User: The target is the uncharacterized protein MSMEG_5790/MSMEI_5637 from Mycolicibacterium smegmatis, and the binder is a 77-residue minibinder.

Target sequence: MPAGVDLEKETVITGRVVDGSGQAVGGAFVRLLDGSDEFTAEVVASATGDFRFFAAPGTWTVRALSSAGNGNVTVAPTGAGIHEVDVKVA

Starting design: SLREMLQLIQEIFYVAVHPKDEKRVKNLMERLYEAFKEEKDPRAKKHAIEIFERGMKKYRKGPLYDLVKKLYKKYFQ

Predicted complex (target, then binder):
Amino acid sequence: MPAGVDLEKETVITGRVVDGSGQAVGGAFVRLLDGSDEFTAEVVASATGDFRFFAAPGTWTVRALSSAGNGNVTVAPTGAGIHEVDVKVA
Amino acid sequence: SLREMLQLIQEIFYVAVHPKDEKRVKNLMERLYEAFKEEKDPRAKKHAIEIFERGMKKYRKGPLYDLVKKLYKKYFQ
């Protein structure tokens, strides 16, 4: 639970890392890259493949690195709230 | 755990830049330090430190950088 974070004012990028069969990929490293494709953060997906980043509105790339392969997706939140995106790895 | 530490690190740099909340930064840094002390795998500890240092490099001109750097030295050096 993110203490002190107001989801009515904060932007959250969340999702799941999945493989080519749609199965969750746990434990993947997930990176947040900014609009210039520069490193911003890295987290580890849960056992069920879930990840979460707090980020300002703007254009971001989410890149997953896993034993099942790599993948990325671009997400561009325009405001506060939860912005859900899955990353398919192959 | 590495997962817990990296999530806290992500939150620290987010909060340090926006919304620039010193109290929140201090709280998150304390939680990171507790998670770091509880972690028994030295490779996970090293990885967390590397990611923290990458965050400091990226945000070295950001608001609250001096606070983050001060707390980092207090807890991890």
């Amino acid at each position: 639970m993110p203490a002190g974070v107001d989801l009515e004012k904060e932007t959250v990028i969340t999702g799941r890392v999945v493989d080519g069969s749609g199965q969750a990929v746990g434990g993947a490293f997930v990176r947040l890259l900014d609009g210039s494709d520069e490193f911003t953060a890295e987290v580890v997906a849960s056992a069920t493949g879930d990840f979460r980043f707090f980020a300002a509105p703007g254009t971001w790339t989410v890149r997953a690195l896993s034993s099942a392969g790599n993948g990325n997706v671009t997400v561009a939140p325009t405001g506060a709230g939860i912005h859900e995106v899955d990353v398919k790895v192959a | 755990s590495l997962r817990e530490m990296l999530q806290l690190i992500q939150e620290i740099f987010y909060v340090a830049v926006h919304p620039k909340d010193e109290k929140r930064v201090k709280n998150l840094m304390e939680r990171l330090y507790e998670a770091f002390k509880e972690e028994k795998d030295p490779r996970a500890k090293k990885h967390a430190i590397e990611i923290f240092e990458r965050g400091m490099k990226k945000y070295r001109k950001g608001p609250l950088y001096d606070l983050v750097k001060k707390l980092y030295k207090k807890y991890f050096q």

How does this design sit on the target?

Model: It lays two helices against a surface made largely of strands. On helix 1, the binder's R3, Q7 and Q10 hydrogen-bond to the target's backbone, while L2, L6, E11 and Y14 add packing. On helix 3, the binder's H47 meets target F29 and E42, and its I51, R54 and K58 gather around target F39. All structures and binding effects here are model predictions, so experiments might show something different.

User: Binder R3 hydrogen-bonds to the backbone of target V44 and rests against V44 and S46. Following R3W, how does binding compare with the start?

Model: It is predicted to be far worse. Tryptophan keeps the V44 contacts but loses target S46, and binder Q7 loses its bond to the backbone of target R52. The bulky ring may shift how this end of the helix sits.

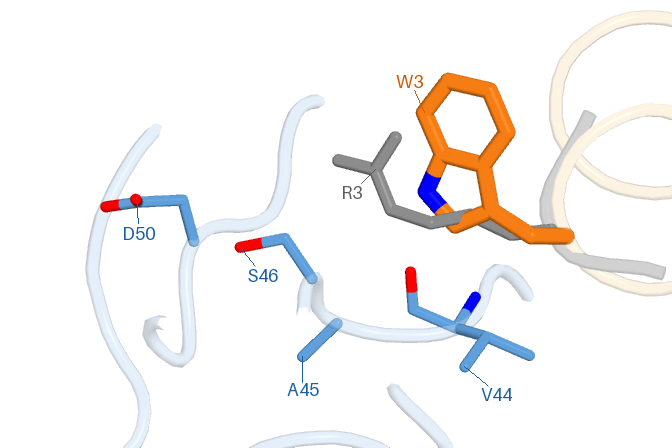
R3W, with the old side chain in gray, the new one in orange, and target V44, A45, S46 and D50 in blue. Dashes in these pictures mark polar contacts in a single prediction; the text goes by what most predictions agree on, which may be fewer bonds.

User: Binder Q10 touches target A41, V43, F53 and F54 and bonds to the F54 backbone, while binder G55 has no steady contact. How would you describe the impact of Q10N with G55V?

Model: Negligible, by the prediction, so the start remains the best design so far. Asparagine loses target V43 but keeps the backbone bond, and valine only grazes target F39 and T40. The shorter amide seems able to do glutamine's main job.

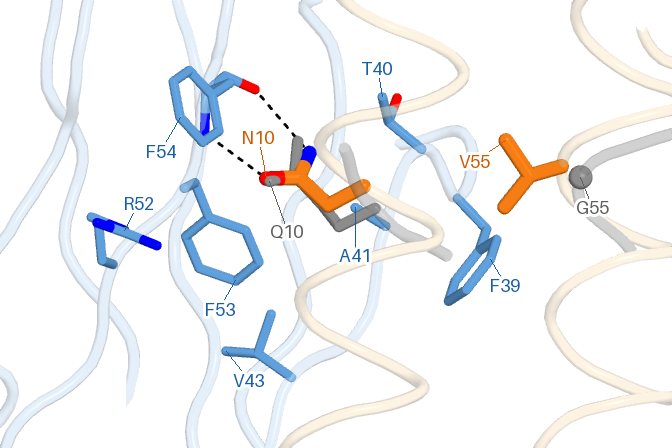
Q10N and G55V, shown with target F39, T40, A41, V43, F53 and F54.

User: Binder R3 and Q7 bond to the target backbone at V44 and R52, respectively. Is the R3Y, Q7P variant predicted to be the better binder?

Model: No, it is predicted to be far worse. Both bonds disappear, leaving tyrosine against target A45 and S46 and proline against target V43. Proline has no side-chain group for hydrogen bonding and tends to disturb helices, though either substitution could be responsible.

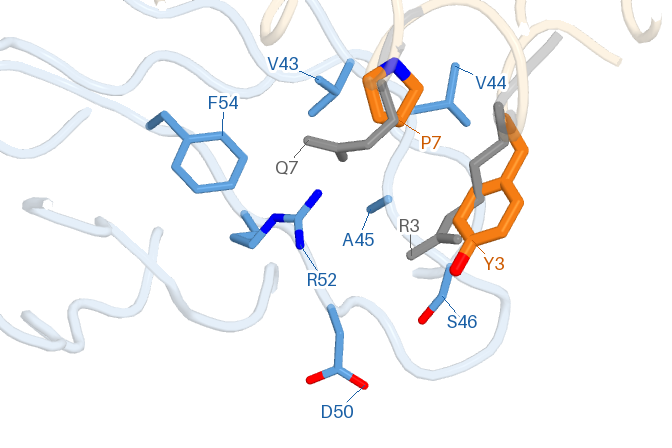
R3Y and Q7P, shown with target V43, V44, A45, S46 and R52.

User: Binder R54 lies on target F39, near the similarly charged target R31. Binder K58 touches target F39 and T40, bonds to the F39 backbone and forms a salt bridge with target D34. R54D with K58R: good idea or bad idea?

Model: Bad idea; predicted binding drops. Both new residues still touch target F39, but the salt bridge to D34 and the T40 contact are gone. Those losses may outweigh any relief from removing a positive charge near target R31.

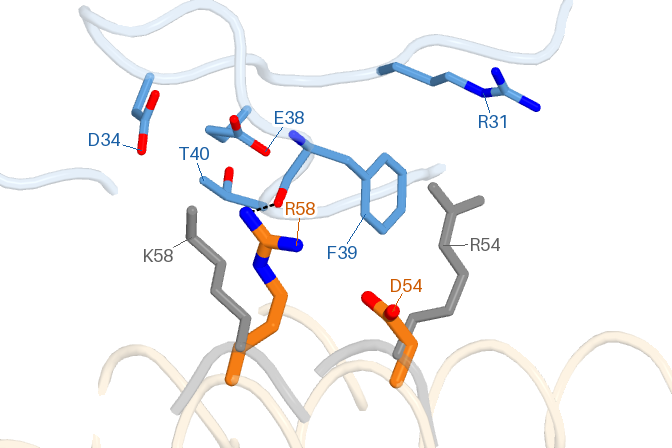
R54D and K58R, shown with target R31, D34, E38, F39 and T40.

User: Following R54M alone, at that same spot by target F39 and R31, how does the binder compare with the start?

Model: It is predicted to bind slightly better. Methionine keeps the contact with target F39 and carries no charge, which probably eases repulsion from target R31. Binder Y14 loses its hydrogen bond to target E10, but R54M is carried forward in the best design so far.

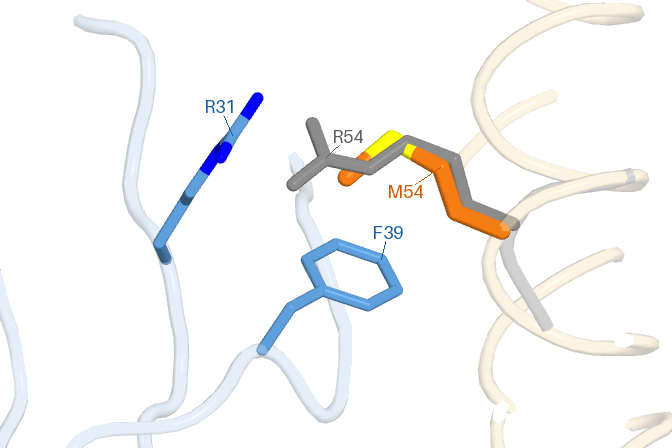
R54M, shown with target R31 and F39.

User: Binder M54 now rests on target F39, and binder Q10 still reaches target A41, V43, F53 and F54. What is the impact of Q10N with M54R?

Model: Most likely negligible, going by the model. Asparagine holds the bond to the target's F54 backbone while packing only against A41 and F53, and arginine brings its charge back near target R31. Small effects may offset each other. The R54M design stays ahead by default.

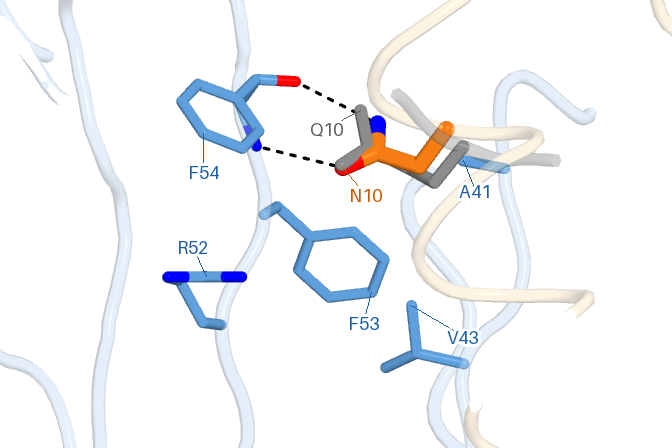
Q10N, shown with target A41, V43, R52, F53 and F54.

User: Binder G55 only brushes target F39, the ring that binder M54 leans on. Is the M54R, G55V variant predicted to bind better?

Model: No, it is predicted to bind worse. Arginine stays on target F39, valine skims target F39, T40 and A41, and binder K58 loses its bond to the F39 backbone. Giving up methionine may cost a little, and valine may nudge the helix, but their shares cannot be separated.

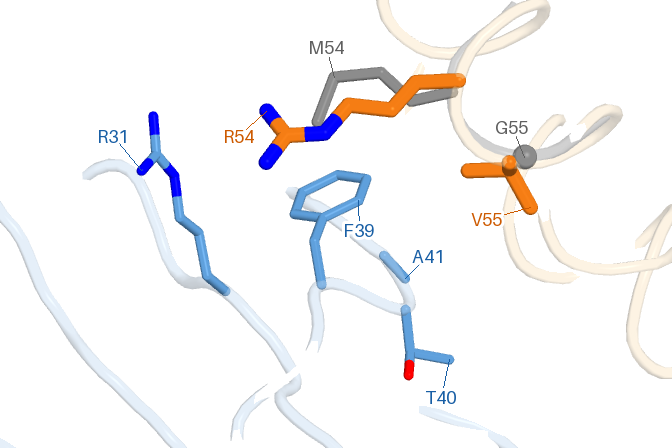
M54R and G55V, shown with target R31, F39, T40 and A41.

User: Binder L6 sits against target E42 and V43, and binder I51 against target F39 and E42. L6N with I51M: good or bad for binding?

Model: Bad; computed binding falls steeply. Asparagine bonds to the backbone of target E42 but loses leucine's packing, and methionine keeps only target F39. Binder H47 also comes off target F29. A new polar bond seems a poor trade for the lost nonpolar contact.

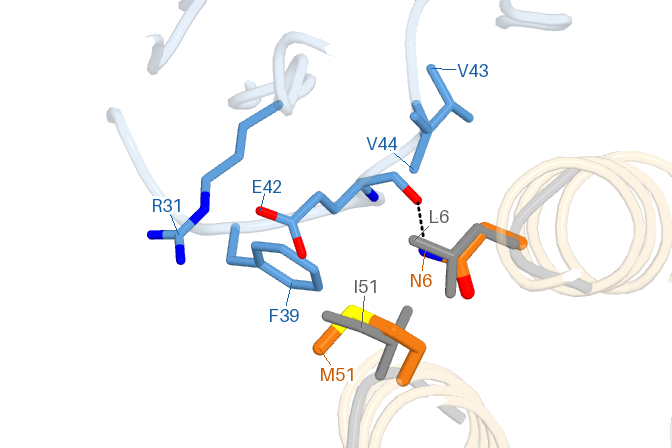
L6N and I51M, shown with target F39, E42, V43 and V44.

User: Binder M29 and R43 make no lasting contact with the target. Following M29F and R43F, how does binding compare with the best design so far?

Model: It is modelled as weaker. Neither phenylalanine settles against the target. Elsewhere, binder H18 gains contact with target A56 and binder R24 pairs with target D6, while binder H47 leaves target F29. These contacts do not clearly explain the drop.

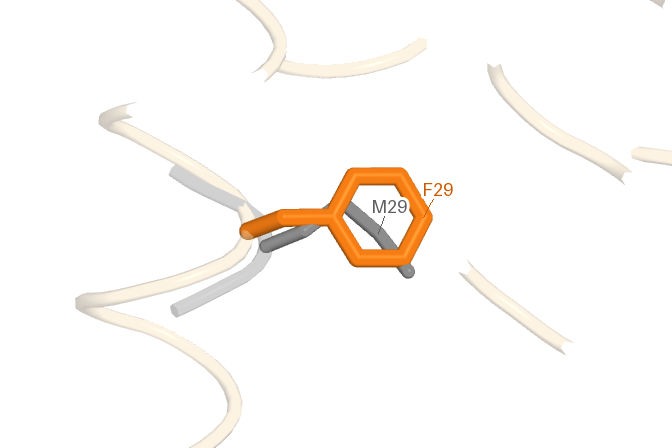
The binder's M29F, with no target residue close enough to be drawn.

User: In the R54M design, binder R3 bonds to the target backbone at V44 and D50. Binder H47 touches target F29 and hydrogen-bonds to target E42. How would you describe the impact of R3F with H47L?

Model: Strongly negative, the prediction says. Phenylalanine lies against target V44 and S46 and leucine against target F29, but the hydrogen bonds at both positions vanish, as does the one from binder Q7 to target R52. Packing alone apparently cannot replace these polar links.

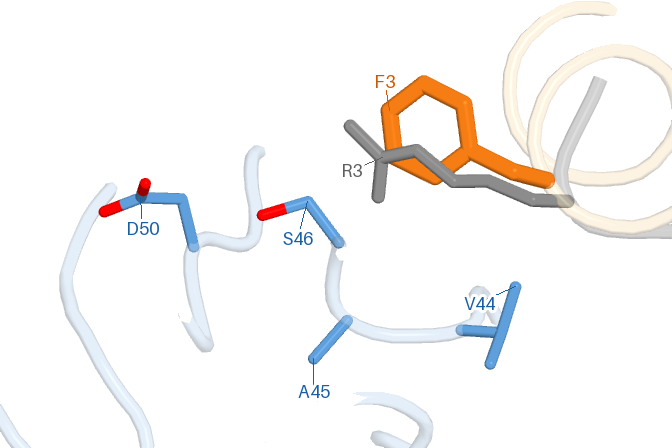
R3F, shown with target V44, A45, S46 and D50.

User: Binder Q10 spans target A41, V43, F53 and F54, with its bond to the F54 backbone. Is Q10V predicted to be the better binder?

Model: No, it is predicted to be far worse. Valine touches only target F53 and F54, and the backbone bond is lost. Since this substitution stands alone, it suggests that the position needs a polar group able to reach the strand, which a short, branched hydrocarbon lacks.

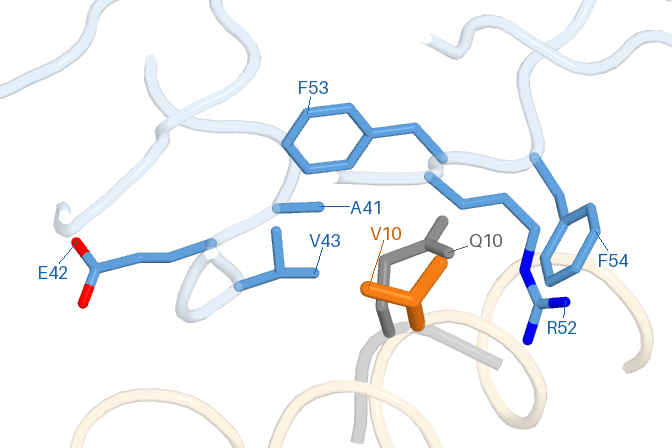
Q10V, shown with target A41, V43, F53 and F54.

User: Binder H18 scarcely reaches target K9, and binder M54 lies on target F39. H18Y with M54R: good idea or bad idea?

Model: Good idea; predicted affinity rises. Tyrosine settles against A56 in a target loop, while arginine keeps target F39 and again sits near target R31. Because methionine was slightly preferred on its own, the gain probably comes from tyrosine's larger ring. The best design so far is now the start plus H18Y.

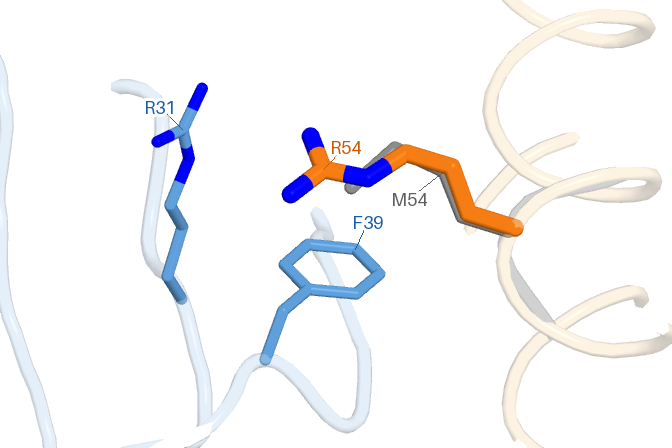
M54R, shown with target R31 and F39.

User: Binder P19 has no stable target contact, and binder Q10 retains its packing and its bond to target F54. Following Q10N and P19R, how does the binder compare with the H18Y design?

Model: It is expected to bind slightly better, and both substitutions are carried forward. Asparagine keeps the backbone bond. Arginine lies along target K9, bonds to its backbone and forms a salt bridge with target E10, while binder Y18 extends to target P57. Earlier designs containing Q10N changed little, so arginine is a plausible contributor, though it is not isolated.

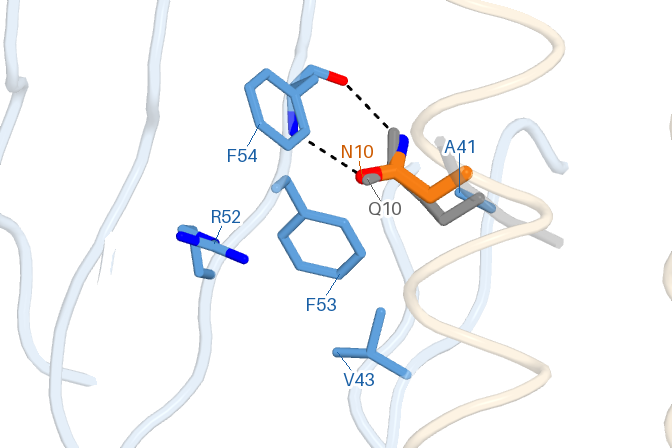
Q10N, shown with target A41, V43, R52, F53 and F54.

User: Neither F13 nor P42 of the binder touches the target consistently. What is the impact of F13G with P42E?

Model: Most likely negative, according to the model. The new residues make no steady contact either, yet binder R19 and K58 lose their bonds to the target backbone at K9 and F39. Replacing a large ring with flexible glycine might loosen helix 1, though losing the proline could also matter.

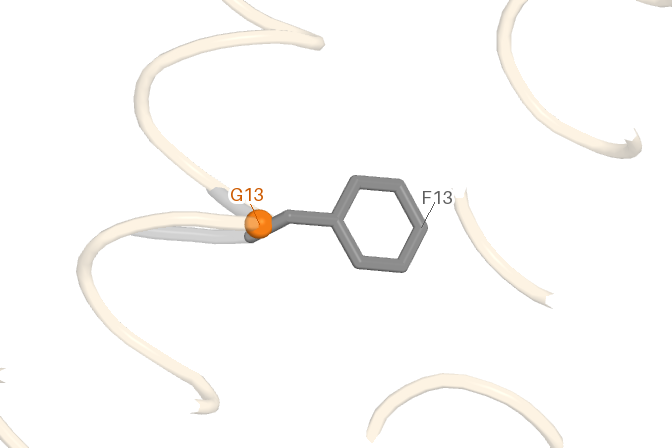
The binder's F13G, with no target residue close enough to be drawn.

User: Binder N10 touches target A41 and F53 and bonds to the target's F54 backbone. Is N10V predicted to bind better?

Model: No, it is predicted to bind worse, so asparagine stays. Valine keeps only target A41. Binder Y14 also loses a bond to the backbone of target T11, and binder Y18 leaves target P57. As with Q10V, the missing amide is the likely cause.

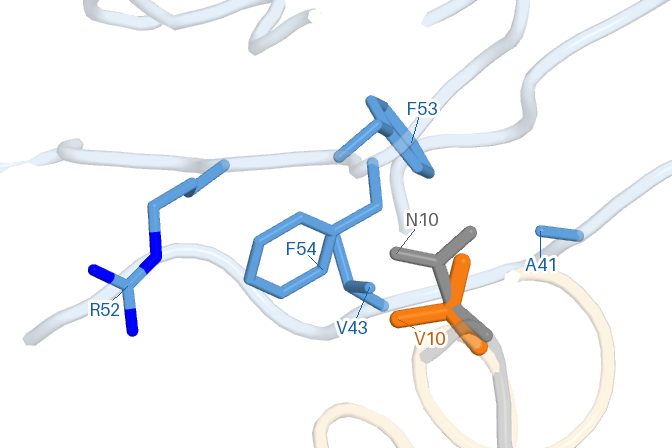
N10V, shown with target A41, V43, R52, F53 and F54.

User: Binder Y18 covers target A56 and P57, and binder R19 engages target K9 and E10. Y18H with R19I: good or bad for binding?

Model: Neither, really. Predicted binding holds about steady, and the substitutions are not kept. Histidine retains target A56, while isoleucine only grazes target E10. The contacts do not explain why so little changes, which cautions against treating the tyrosine or arginine as essential.

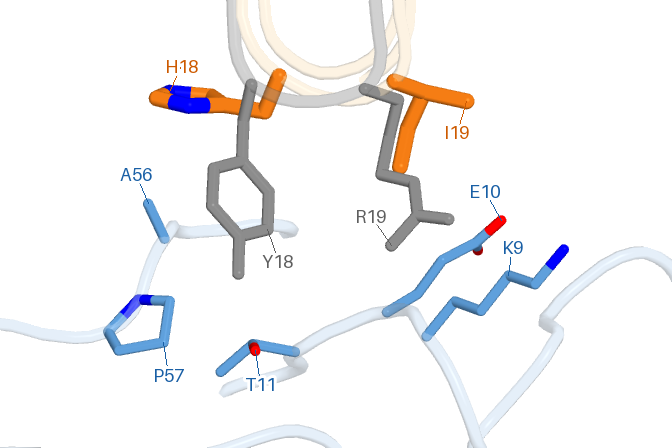
Y18H and R19I, shown with target K9, E10, T11, A56 and P57.

User: Which design comes out best overall?

Model: The one carrying Q10N, H18Y and P19R, with arginine back at position 54. It is predicted to bind far better than the start, and its interface is modelled with confidence.

Final design: SLREMLQLINEIFYVAVYRKDEKRVKNLMERLYEAFKEEKDPRAKKHAIEIFERGMKKYRKGPLYDLVKKLYKKYFQ

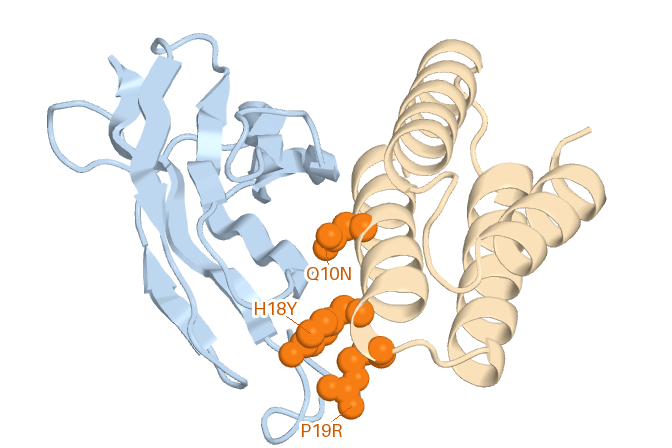
The whole final complex, with the target in pale blue, the binder in pale orange and the side chains that differ from the start as orange spheres.

User: What does this target want from a binder?

Model: The predictions favor a helix that hydrogen-bonds to the backbone of the target's strands, with binder R3, Q7 and residue 10 reaching target V44, R52 and F54. Position 10 gives the clearest lesson: either glutamine or asparagine serves, while valine lowers predicted binding.

Around those bonds, they favor keeping nonpolar packing from binder L6 and I51, along with binder H47 against target F29 and E42, and binder K58 paired with target D34. That evidence comes from paired substitutions, so each residue's share is uncertain. Binder position 54 suits a long side chain on target F39, with methionine slightly ahead of arginine. At the target's loops, tyrosine at binder position 18 and arginine at 19 accompany the predicted gains, although histidine and isoleucine together do about as well.

The predictions argue against aromatic rings at binder position 3 and, less directly, against proline or glycine within helix 1. Positions away from the interface also deserve care, since both designs that change only such residues are predicted to bind worse.